# Designing a nanobody against pyocin activator protein PrtN

The target was the pyocin activator protein PrtN from Alteromonadaceae.

Target sequence: MNSTTLSLLAQFGSAIIPFTDVVEKYIEVSYDTAIKQVKAGDIELNIFRLGNRQSSPYLVHVDDLSALLEKKRKNAMESLKECARELASARGKR

Starting nanobody, numbered sequentially along the chain: QVQLQESGGGLVQAGESLRLSCAASGGNLNDYALGWFRQAPGKEREFVASINWSIGLTYAMDFVKGRFTISRDNSKNTLYLQMNSLKPEDTAVYYCAAGEIRTSSRGRERESYWGQGTQVTVSS

The two are predicted to dock like this:
């Protein structure tokens, strides 16, 4: 179990997390917009309902949230390294 | 239009600690990775550590793991680098950087902003 998953378990208190709580902490759009973005594939996160009724809340497994956050952490590091490489290629700008 | 200003550099003895600060202004940092690079005399600028600003998760290179900690104060738009157990080989100019996080690559240069650097000198 990686440190991100441990952190999320401590933060949310459960391995199954209401998607509303995930949106509040980590997704900067309205709940309904976040659902649309997940269904469209814009947010790479599995969401599910325990029942088949429309009133059943969407839920997220902590391992899937951890994977999303780890991907965003790595993407940020790689983006910054690319910025440095691009600056070096521009040959010593002032 | 992000502006970055480093502070906290100086001369210290080996084994001591310093905390670098980087005040950011003029933009929404949630679209950016922030981080630290360093450049020793005669060497290329090297990546030290980064943070994804919006989610707060960090990454640090192995050569500083356990000694340096990157962090942020979101309310003050300030990035920090806590440097412990400093060694003479840590002597360098330290640069704060902000780089655009892209959702898709197009081959365009990413938006980036850089501070002027702060000198850290560790004497043996």
């Amino acid at each position: 179990m990686n440190s991100t998953t441990l952190s999320l378990l401590a933060q949310f208190g459960s391995a199954i997390i209401p998607f509303t709580d995930v949106v509040e902490k980590y997704i900067e759009v309205s709940y309904d917009t976040a659902i649309k973005q997940v269904k469209a594939g814009d947010i790479e996160l599995n969401i599910f309902r325990l029942g088949n009724r429309q009133s059943s809340p969407y839920l997220v497994h902590v391992d899937d949230l951890s994977a999303l956050l780890e991907k965003k952490r790595k993407n940020a590091m790689e983006s910054l390294k690319e910025c440095a490489r691009e600056l070096a290629s521009a040959r010593g700008k002032r | 239009q992000v502006q970055l200003q480093e502070s906290g550099g100086g001369l210290v003895q080996a084994g001591e600690s310093l905390r670098l600060s980087c005040a950011a202004s003029g933009g929404n940092l949630n679209d950016y990775a922030l981080g630290w690079f360093r450049q020793a005399p005669g060497k290329e600028r090297e990546f030290v550590a980064s943070i994804n600003w919006s989610i707060g998760l960090t990454y640090a290179m192995d050569f500083v793991k356990g000694r340096f900690t990157i962090s942020r104060d979101n309310s003050k738009n300030t990035l920090y680098l806590q440097m412990n157990s400093l060694k003479p080989e840590d002597t360098a100019v330290y640069y704060c950087a902000a780089g655009e996080i892209r959702t898709s690559s197009r081959g365009r240069e990413r938006e980036s902003y850089w501070g002027q650097g702060t000198q850290v000198t560790v004497s043996s």

All structures and binding outcomes here were predicted from models of the complex, not measured.

## Candidate 1

The N52->K + G99->I swaps greatly reduced predicted affinity relative to the starting design, which remained the reference. Binder N52, in CDR2, had hydrogen-bonded to the backbone of target K72 and rested against A76, while G99, in CDR3, grazed target L80 and C83. The variant could not be placed reliably. Larger side chains may have crowded the target helix, but neither swap could be blamed alone.

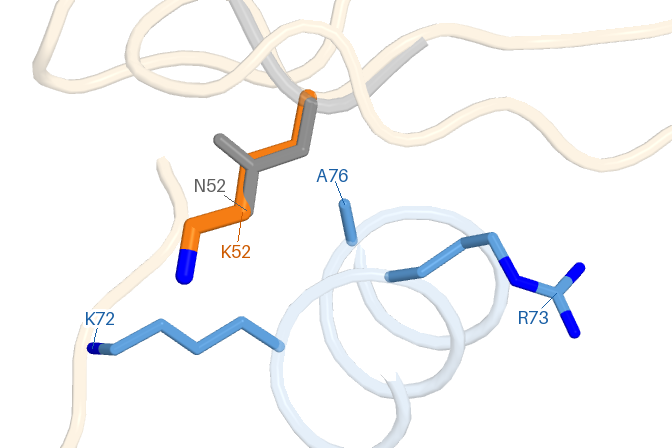
N52->K overlaid on the reference pose, with the old side chain gray, the new one orange, and target K72, R73 and A76 blue. The close-ups each come from a single predicted structure, whose polar contacts are dashed; the description keeps to bonds found in a majority of the models.

## Candidate 2

L57->V was highly unfavorable for predicted binding. The CDR2 leucine had packed against target L69 and R73, and with valine no dependable pose emerged. Valine is shorter and branches closer to the backbone, so in this version of the loop it probably covered the patch less well.

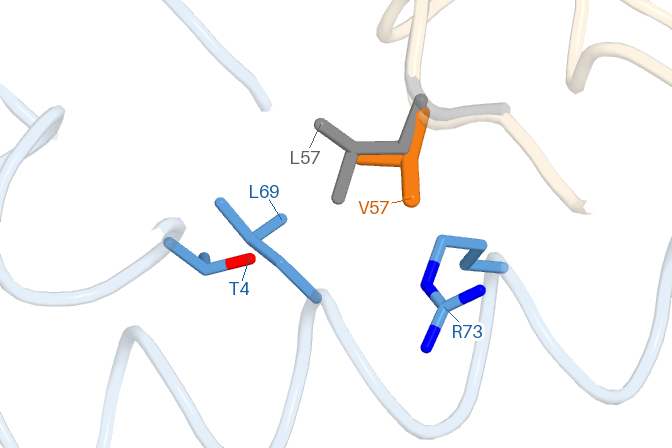
L57->V overlaid on the reference pose, near target T4, L69 and R73.

## Candidate 3

The I55->L + L57->I + E111->L + S112->I variant seemed, in the model, to bind far less strongly than the reference. Binder I55 and L57 had together covered target Y26, L69, K72 and R73. In CDR3, S112 had rested on target C83, which E111 only brushed. All the new residues were hydrophobic, yet the pose became uncertain, suggesting that shape mattered as well as greasiness.

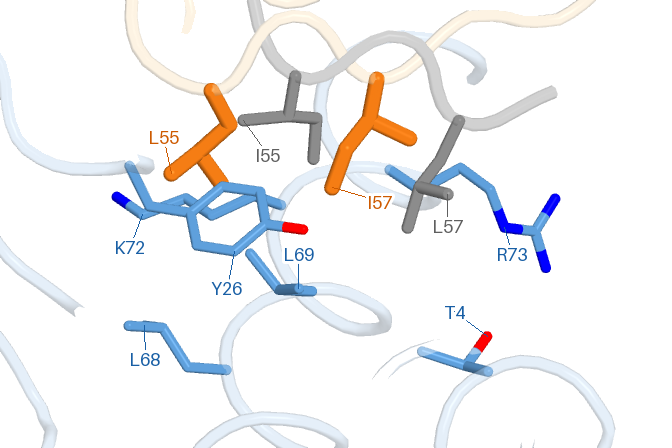
I55->L + L57->I among target Y26, L68, L69, K72 and R73.

## Candidate 4

With L34->V + G35->S + N52->Q + R102->K, predicted affinity worsened. Binder L34 and G35 had lightly touched target L80, and binder R102 had skimmed target N75 and S79. Glutamine retains the amide of N52 but adds a carbon, which may have misaligned the hydrogen bond to target K72. No trustworthy pose was available to check this.

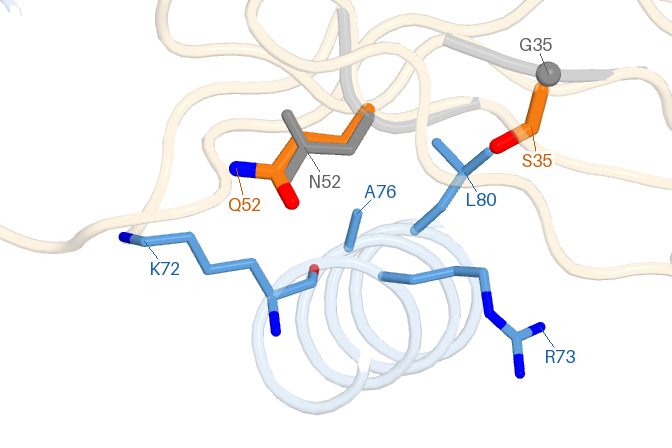
N52->Q + G35->S overlaid on the reference pose, with target K72, R73, A76 and L80.

## Candidate 5

S112->F in the binder weakened predicted binding. The small serine had fitted against target C83. An aromatic ring can pack well against sulfur, but it may have needed more room than this site offered, and its placement remained unresolved.

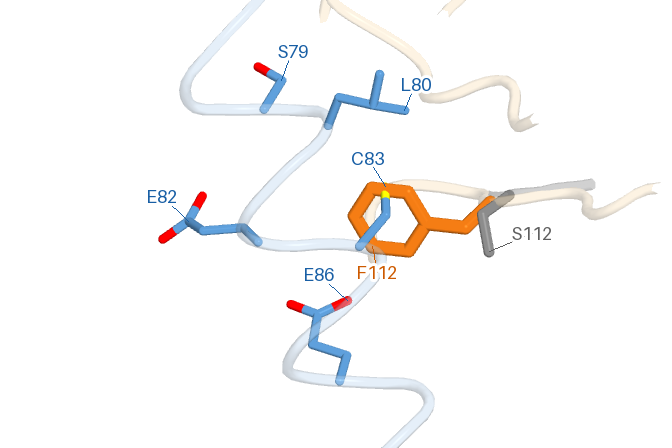
S112->F overlaid on the reference pose, near target S79, E82, C83 and E86.

## Candidate 6

The A33->V + N52->L + G99->K + S105->R swaps were about neutral for predicted affinity and were not kept. The nanobody adopted a different pose. Binder residue 33 moved from target A76 to L80 and C83, while L52 still met target A76 but lacked asparagine's hydrogen bond. Binder K99 lay along target C83, E86 and L87, and residue 105 still had no steady partner. The new packing may have offset the losses, so similar outcomes need not mean similar interfaces.

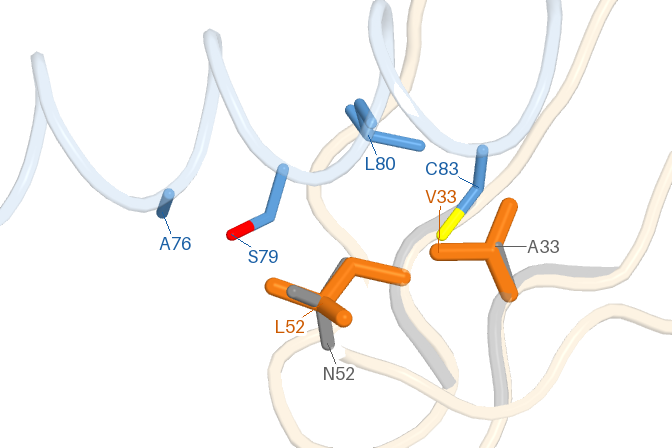
A33->V + N52->L near target A76, S79, L80 and C83, with the old binder overlaid on the new pose.

## Candidate 7

T103->R was essentially neutral for predicted binding. Neither threonine nor arginine at this CDR3 position made a lasting contact with the target, so the added charge appeared to go unused. The reference stayed unchanged.

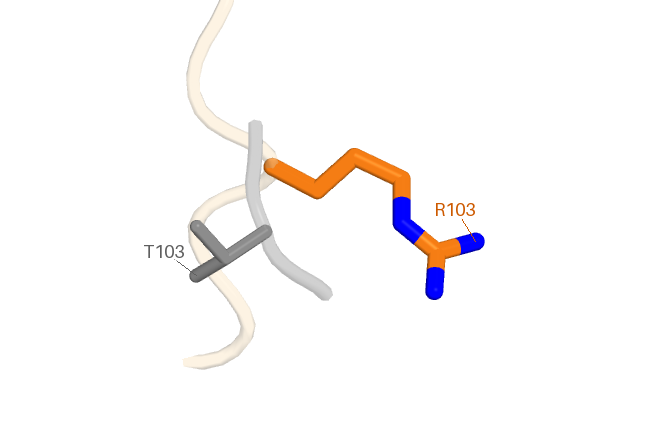
T103->R, with no target residue near enough to draw.

## Candidate 8

The N30->S + S50->H + I55->G + E109->N variant was predicted to bind much less strongly than the reference, and had no settled pose. Binder N30 had hydrogen-bonded to target E28, S50 had grazed target M77 and L80, and E109 had lacked a steady partner. Glycine at 55 removed the side chain covering target Y26, L69 and K72, one plausible cost among several.

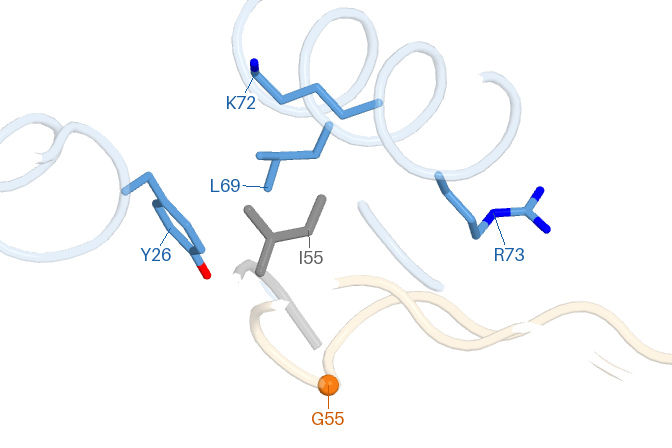
I55->G overlaid on the reference pose, beside target Y26, L69, K72 and R73.

## Candidate 9

After N52->D + T103->S + R108->S + E109->V, computed affinity fell sharply. Of these binder positions, only N52 had consistently touched the target. Aspartate matches asparagine in size but cannot donate a side-chain hydrogen bond, so the link to the backbone of target K72 may have failed. With several swaps and an uncertain pose, that remained an inference.

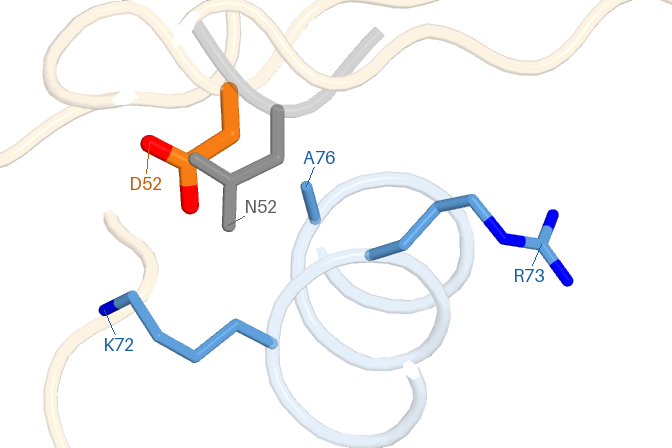
N52->D beside target K72, R73 and A76.

## Candidate 10

A97->Q, at the base of the binder's CDR3, greatly weakened predicted binding. Alanine had only just reached target L80, and the glutamine variant found no convincing pose. A light contact need not imply spare room: a longer, polar side chain probably fitted poorly beside this leucine.

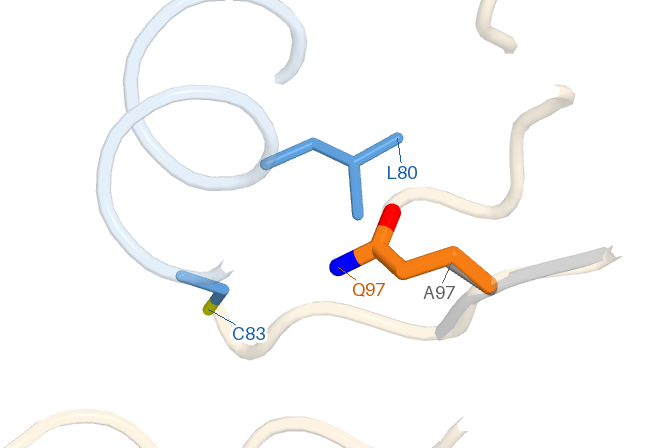
A97->Q overlaid on the reference pose, with target L80 and C83.

## Candidate 11

The A97->W + A98->Y + R102->Y + R108->N swaps severely reduced predicted affinity. Both binder alanines had sat at the edge of target L80, R102 had brushed target N75 and S79, and R108 had no regular contact. Framework F37 already packed against target L80, so further rings may have overfilled that region, although the variant's geometry was unclear.

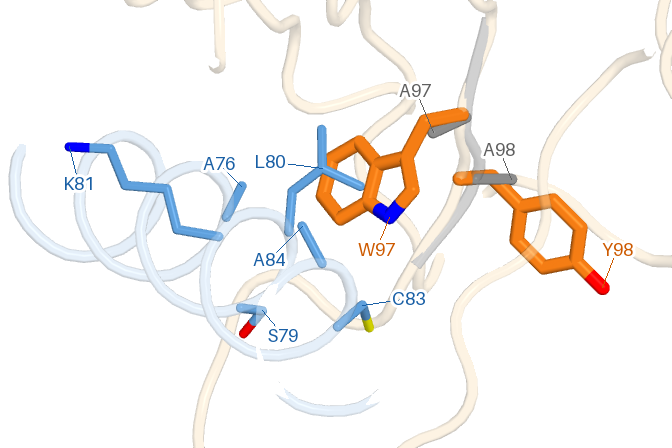
A97->W + A98->Y overlaid on the reference pose, near target A76, L80, C83 and A84.

## Candidate 12

S50->N + L57->Y + G99->L + E111->T was strongly unfavorable for modelled binding and gave no reliable complex. Tyrosine replaced the leucine lying against target L69 and R73. The other three binder positions had made glancing contacts along target M77, L80 and C83. Most of these swaps added bulk, making crowding a possible explanation.

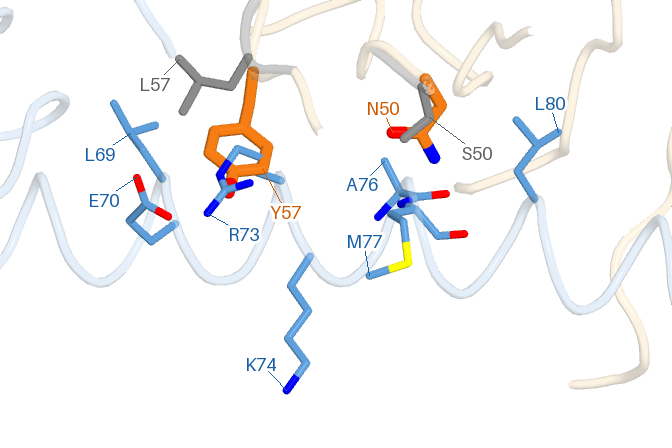
L57->Y + S50->N overlaid on the reference pose, near target L69, R73, M77 and L80.

## Candidate 13

In the prediction, the N52->D + I55->A + I101->L + R108->G variant appeared to bind far more weakly than the reference. It removed the amide that bonded to target K72, shortened the side chain against target Y26 and L69, and reshaped the one against target A76. Glycine at binder position 108 may also have loosened CDR3. The pose was indeterminate, and these effects could not be separated.

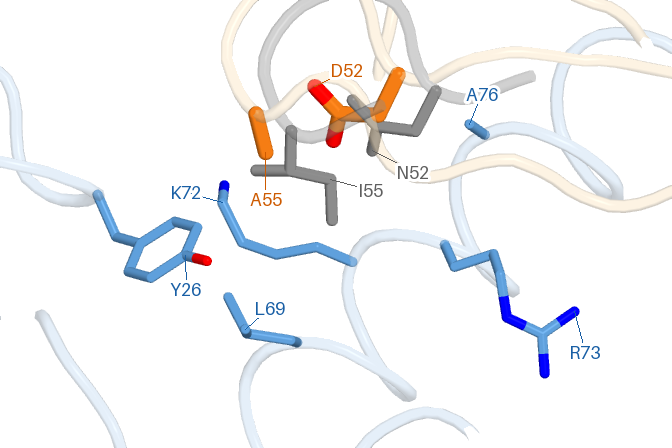
I55->A + N52->D with target Y26, L69, K72, R73 and A76.

## Candidate 14

With E109->T, predicted affinity improved, and this variant became the reference. Neither residue steadily touched the target, so direct contacts did not explain the gain. The neighboring binder R110 had formed a salt bridge with target E82, and removing a negative charge may have eased repulsion from the acidic target surface around E82 and E86.

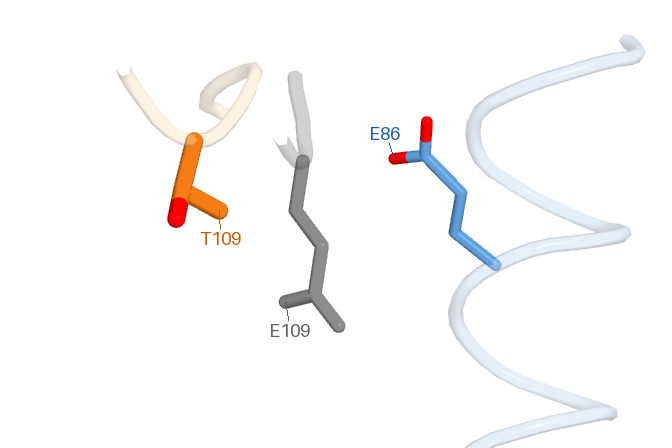
E109->T near target E86.

## Candidate 15

I55->Y + L57->V + I101->T + T103->R in the binder strengthened predicted binding, and all four swaps joined T109 in the reference. Y55 kept contact with target L69 and K72 but exchanged Y26 for L68. V57 retained target L69 and R73 and added K72. Binder residue 101 left target A76 to brush N75 and S79, while R103 still had no steady partner.

Elsewhere, binder F47 gained packing with target L80, N52 shifted its packing from target A76 to K72, and R110 lost target C83. Valine at 57 had been very costly alone, so its effect evidently depended on context. Perhaps the larger tyrosine complemented a smaller neighbor, but no candidate isolated that pair.

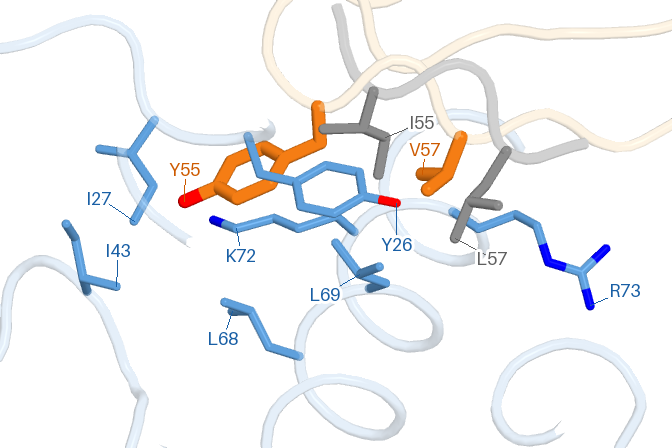
I55->Y + L57->V among target Y26, L68, L69, K72 and R73.

## Candidate 16

The S50->W + N52->D + T58->E + S112->I swaps sharply lowered predicted affinity against the updated reference and left the pose in doubt. Binder S50 had skimmed target A76, M77 and L80, where tryptophan may have been too large. Binder N52, T58 and S112 had lain by target K72, R73 and C83, respectively. Acids near lysine and arginine can form salt bridges, but any such attraction did not rescue this combination.

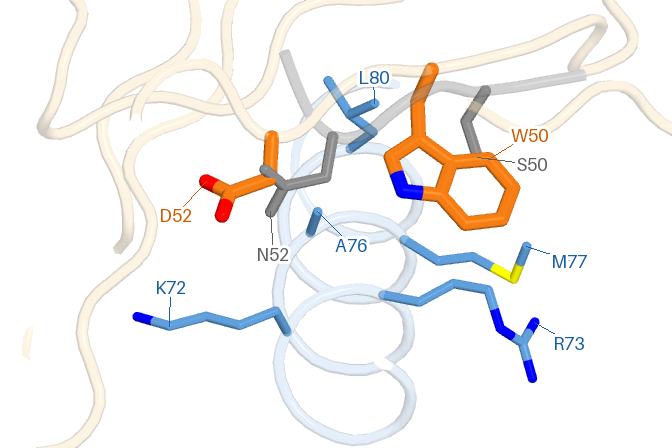
S50->W + N52->D with target K72, R73, A76, M77 and L80.

## Candidate 17

D31->R + E100->A was favorable for predicted binding, and both swaps entered the reference. Their own contacts were unchanged: binder residue 31 had no stable partner, and residue 100 still grazed target S79. Elsewhere, binder R103 gained a salt bridge to target E86, and R110 regained target C83 and added a backbone hydrogen bond to E86. Binder N52 lost its packing against target K72.

Both swaps removed acids and one added a base. The more positive binder may have suited the target's acidic patch, or CDR3 may have settled differently.

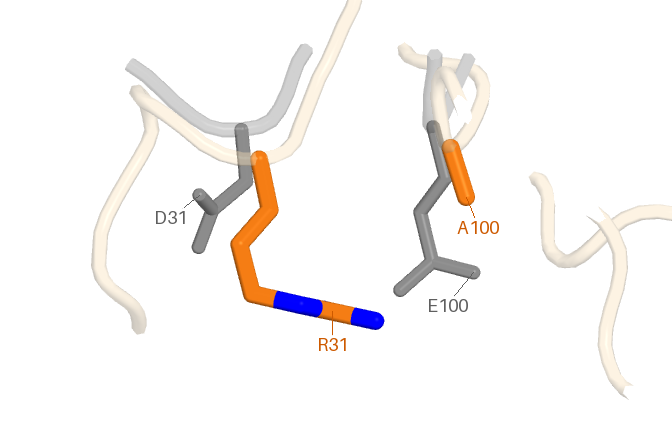
E100->A + D31->R, with no target residue within drawing distance.

## Candidate 18

The Y55->L + Y59->W variant was expected to bind much less strongly than the reference, and could not be positioned with confidence. Binder Y55 had lain against target L68 and K72, and Y59 against target R73 and M77. Tyrosine rings offer broad surfaces to such long side chains. Losing one ring, enlarging the other, or both may have spoiled the fit.

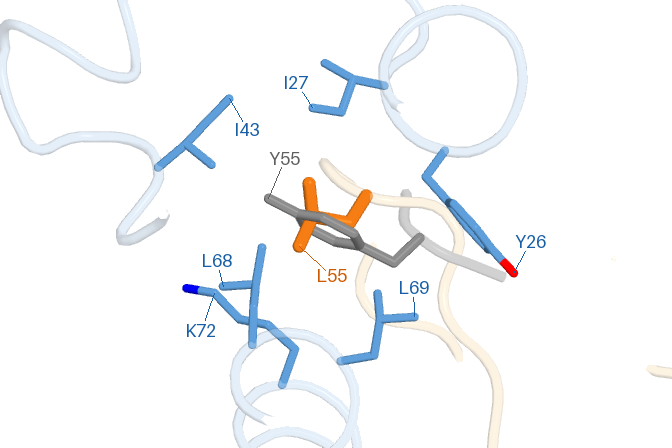
Y55->L near target Y26, L68, L69 and K72.

## Candidate 19

After A33->D, predicted affinity worsened, and the swap was dropped. This CDR1 residue still packed against target A76 and L80, probably paying a penalty for holding a charge against nonpolar side chains. Binder R103 lost its salt bridges to target E82 and E86, and T101 lost a backbone hydrogen bond to target N75. New contacts did not compensate: binder N52 met target K72, while R110 packed against target E82 and formed a salt bridge with E86.

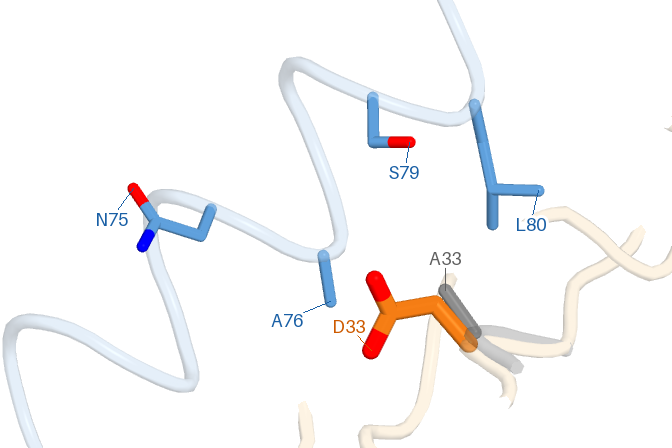
A33->D beside target N75, A76, S79 and L80.

## The best design

Candidate 17 was the best overall, with a confidently modelled interface and far better predicted binding than the start. It carried D31->R + I55->Y + L57->V + E100->A + I101->T + T103->R + E109->T.

Final sequence: QVQLQESGGGLVQAGESLRLSCAASGGNLNRYALGWFRQAPGKEREFVASINWSYGVTYAMDFVKGRFTISRDNSKNTLYLQMNSLKPEDTAVYYCAAGATRRSSRGRTRESYWGQGTQVTVSS

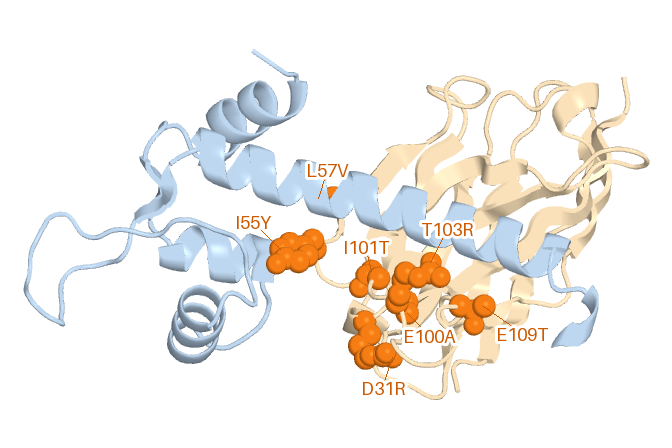
The final complex, with the target pale blue, the binder pale orange, and side chains changed from the start as orange spheres.

## What this target wants from a binder

The predictions favored closely fitted aromatic and aliphatic packing along the target's helical surface. Binder Y55, V57 and Y59 covered target L68, L69, K72, R73 and M77, although V57 succeeded only alongside other swaps. Framework F37, F47 and W114, never varied, continued the packing from target M77 to L87. Small, uncharged binder residues suited the middle: A33 against target A76 and L80, A97 near L80, and S112 against C83.

Around target E82 and E86, the models favored a CDR3 with fewer acids, with R103 and R110 supplying salt bridges and T109 packing against E86. Binder T101 and N74 added hydrogen bonds to target N75 and E28, respectively.

The predictions argued against aspartate at binder position 33, glutamine at 97, phenylalanine at 112, and valine at 57 on its own. No candidate that replaced binder N52 or enlarged S50 improved predicted binding, although those changes were only ever tested in combinations.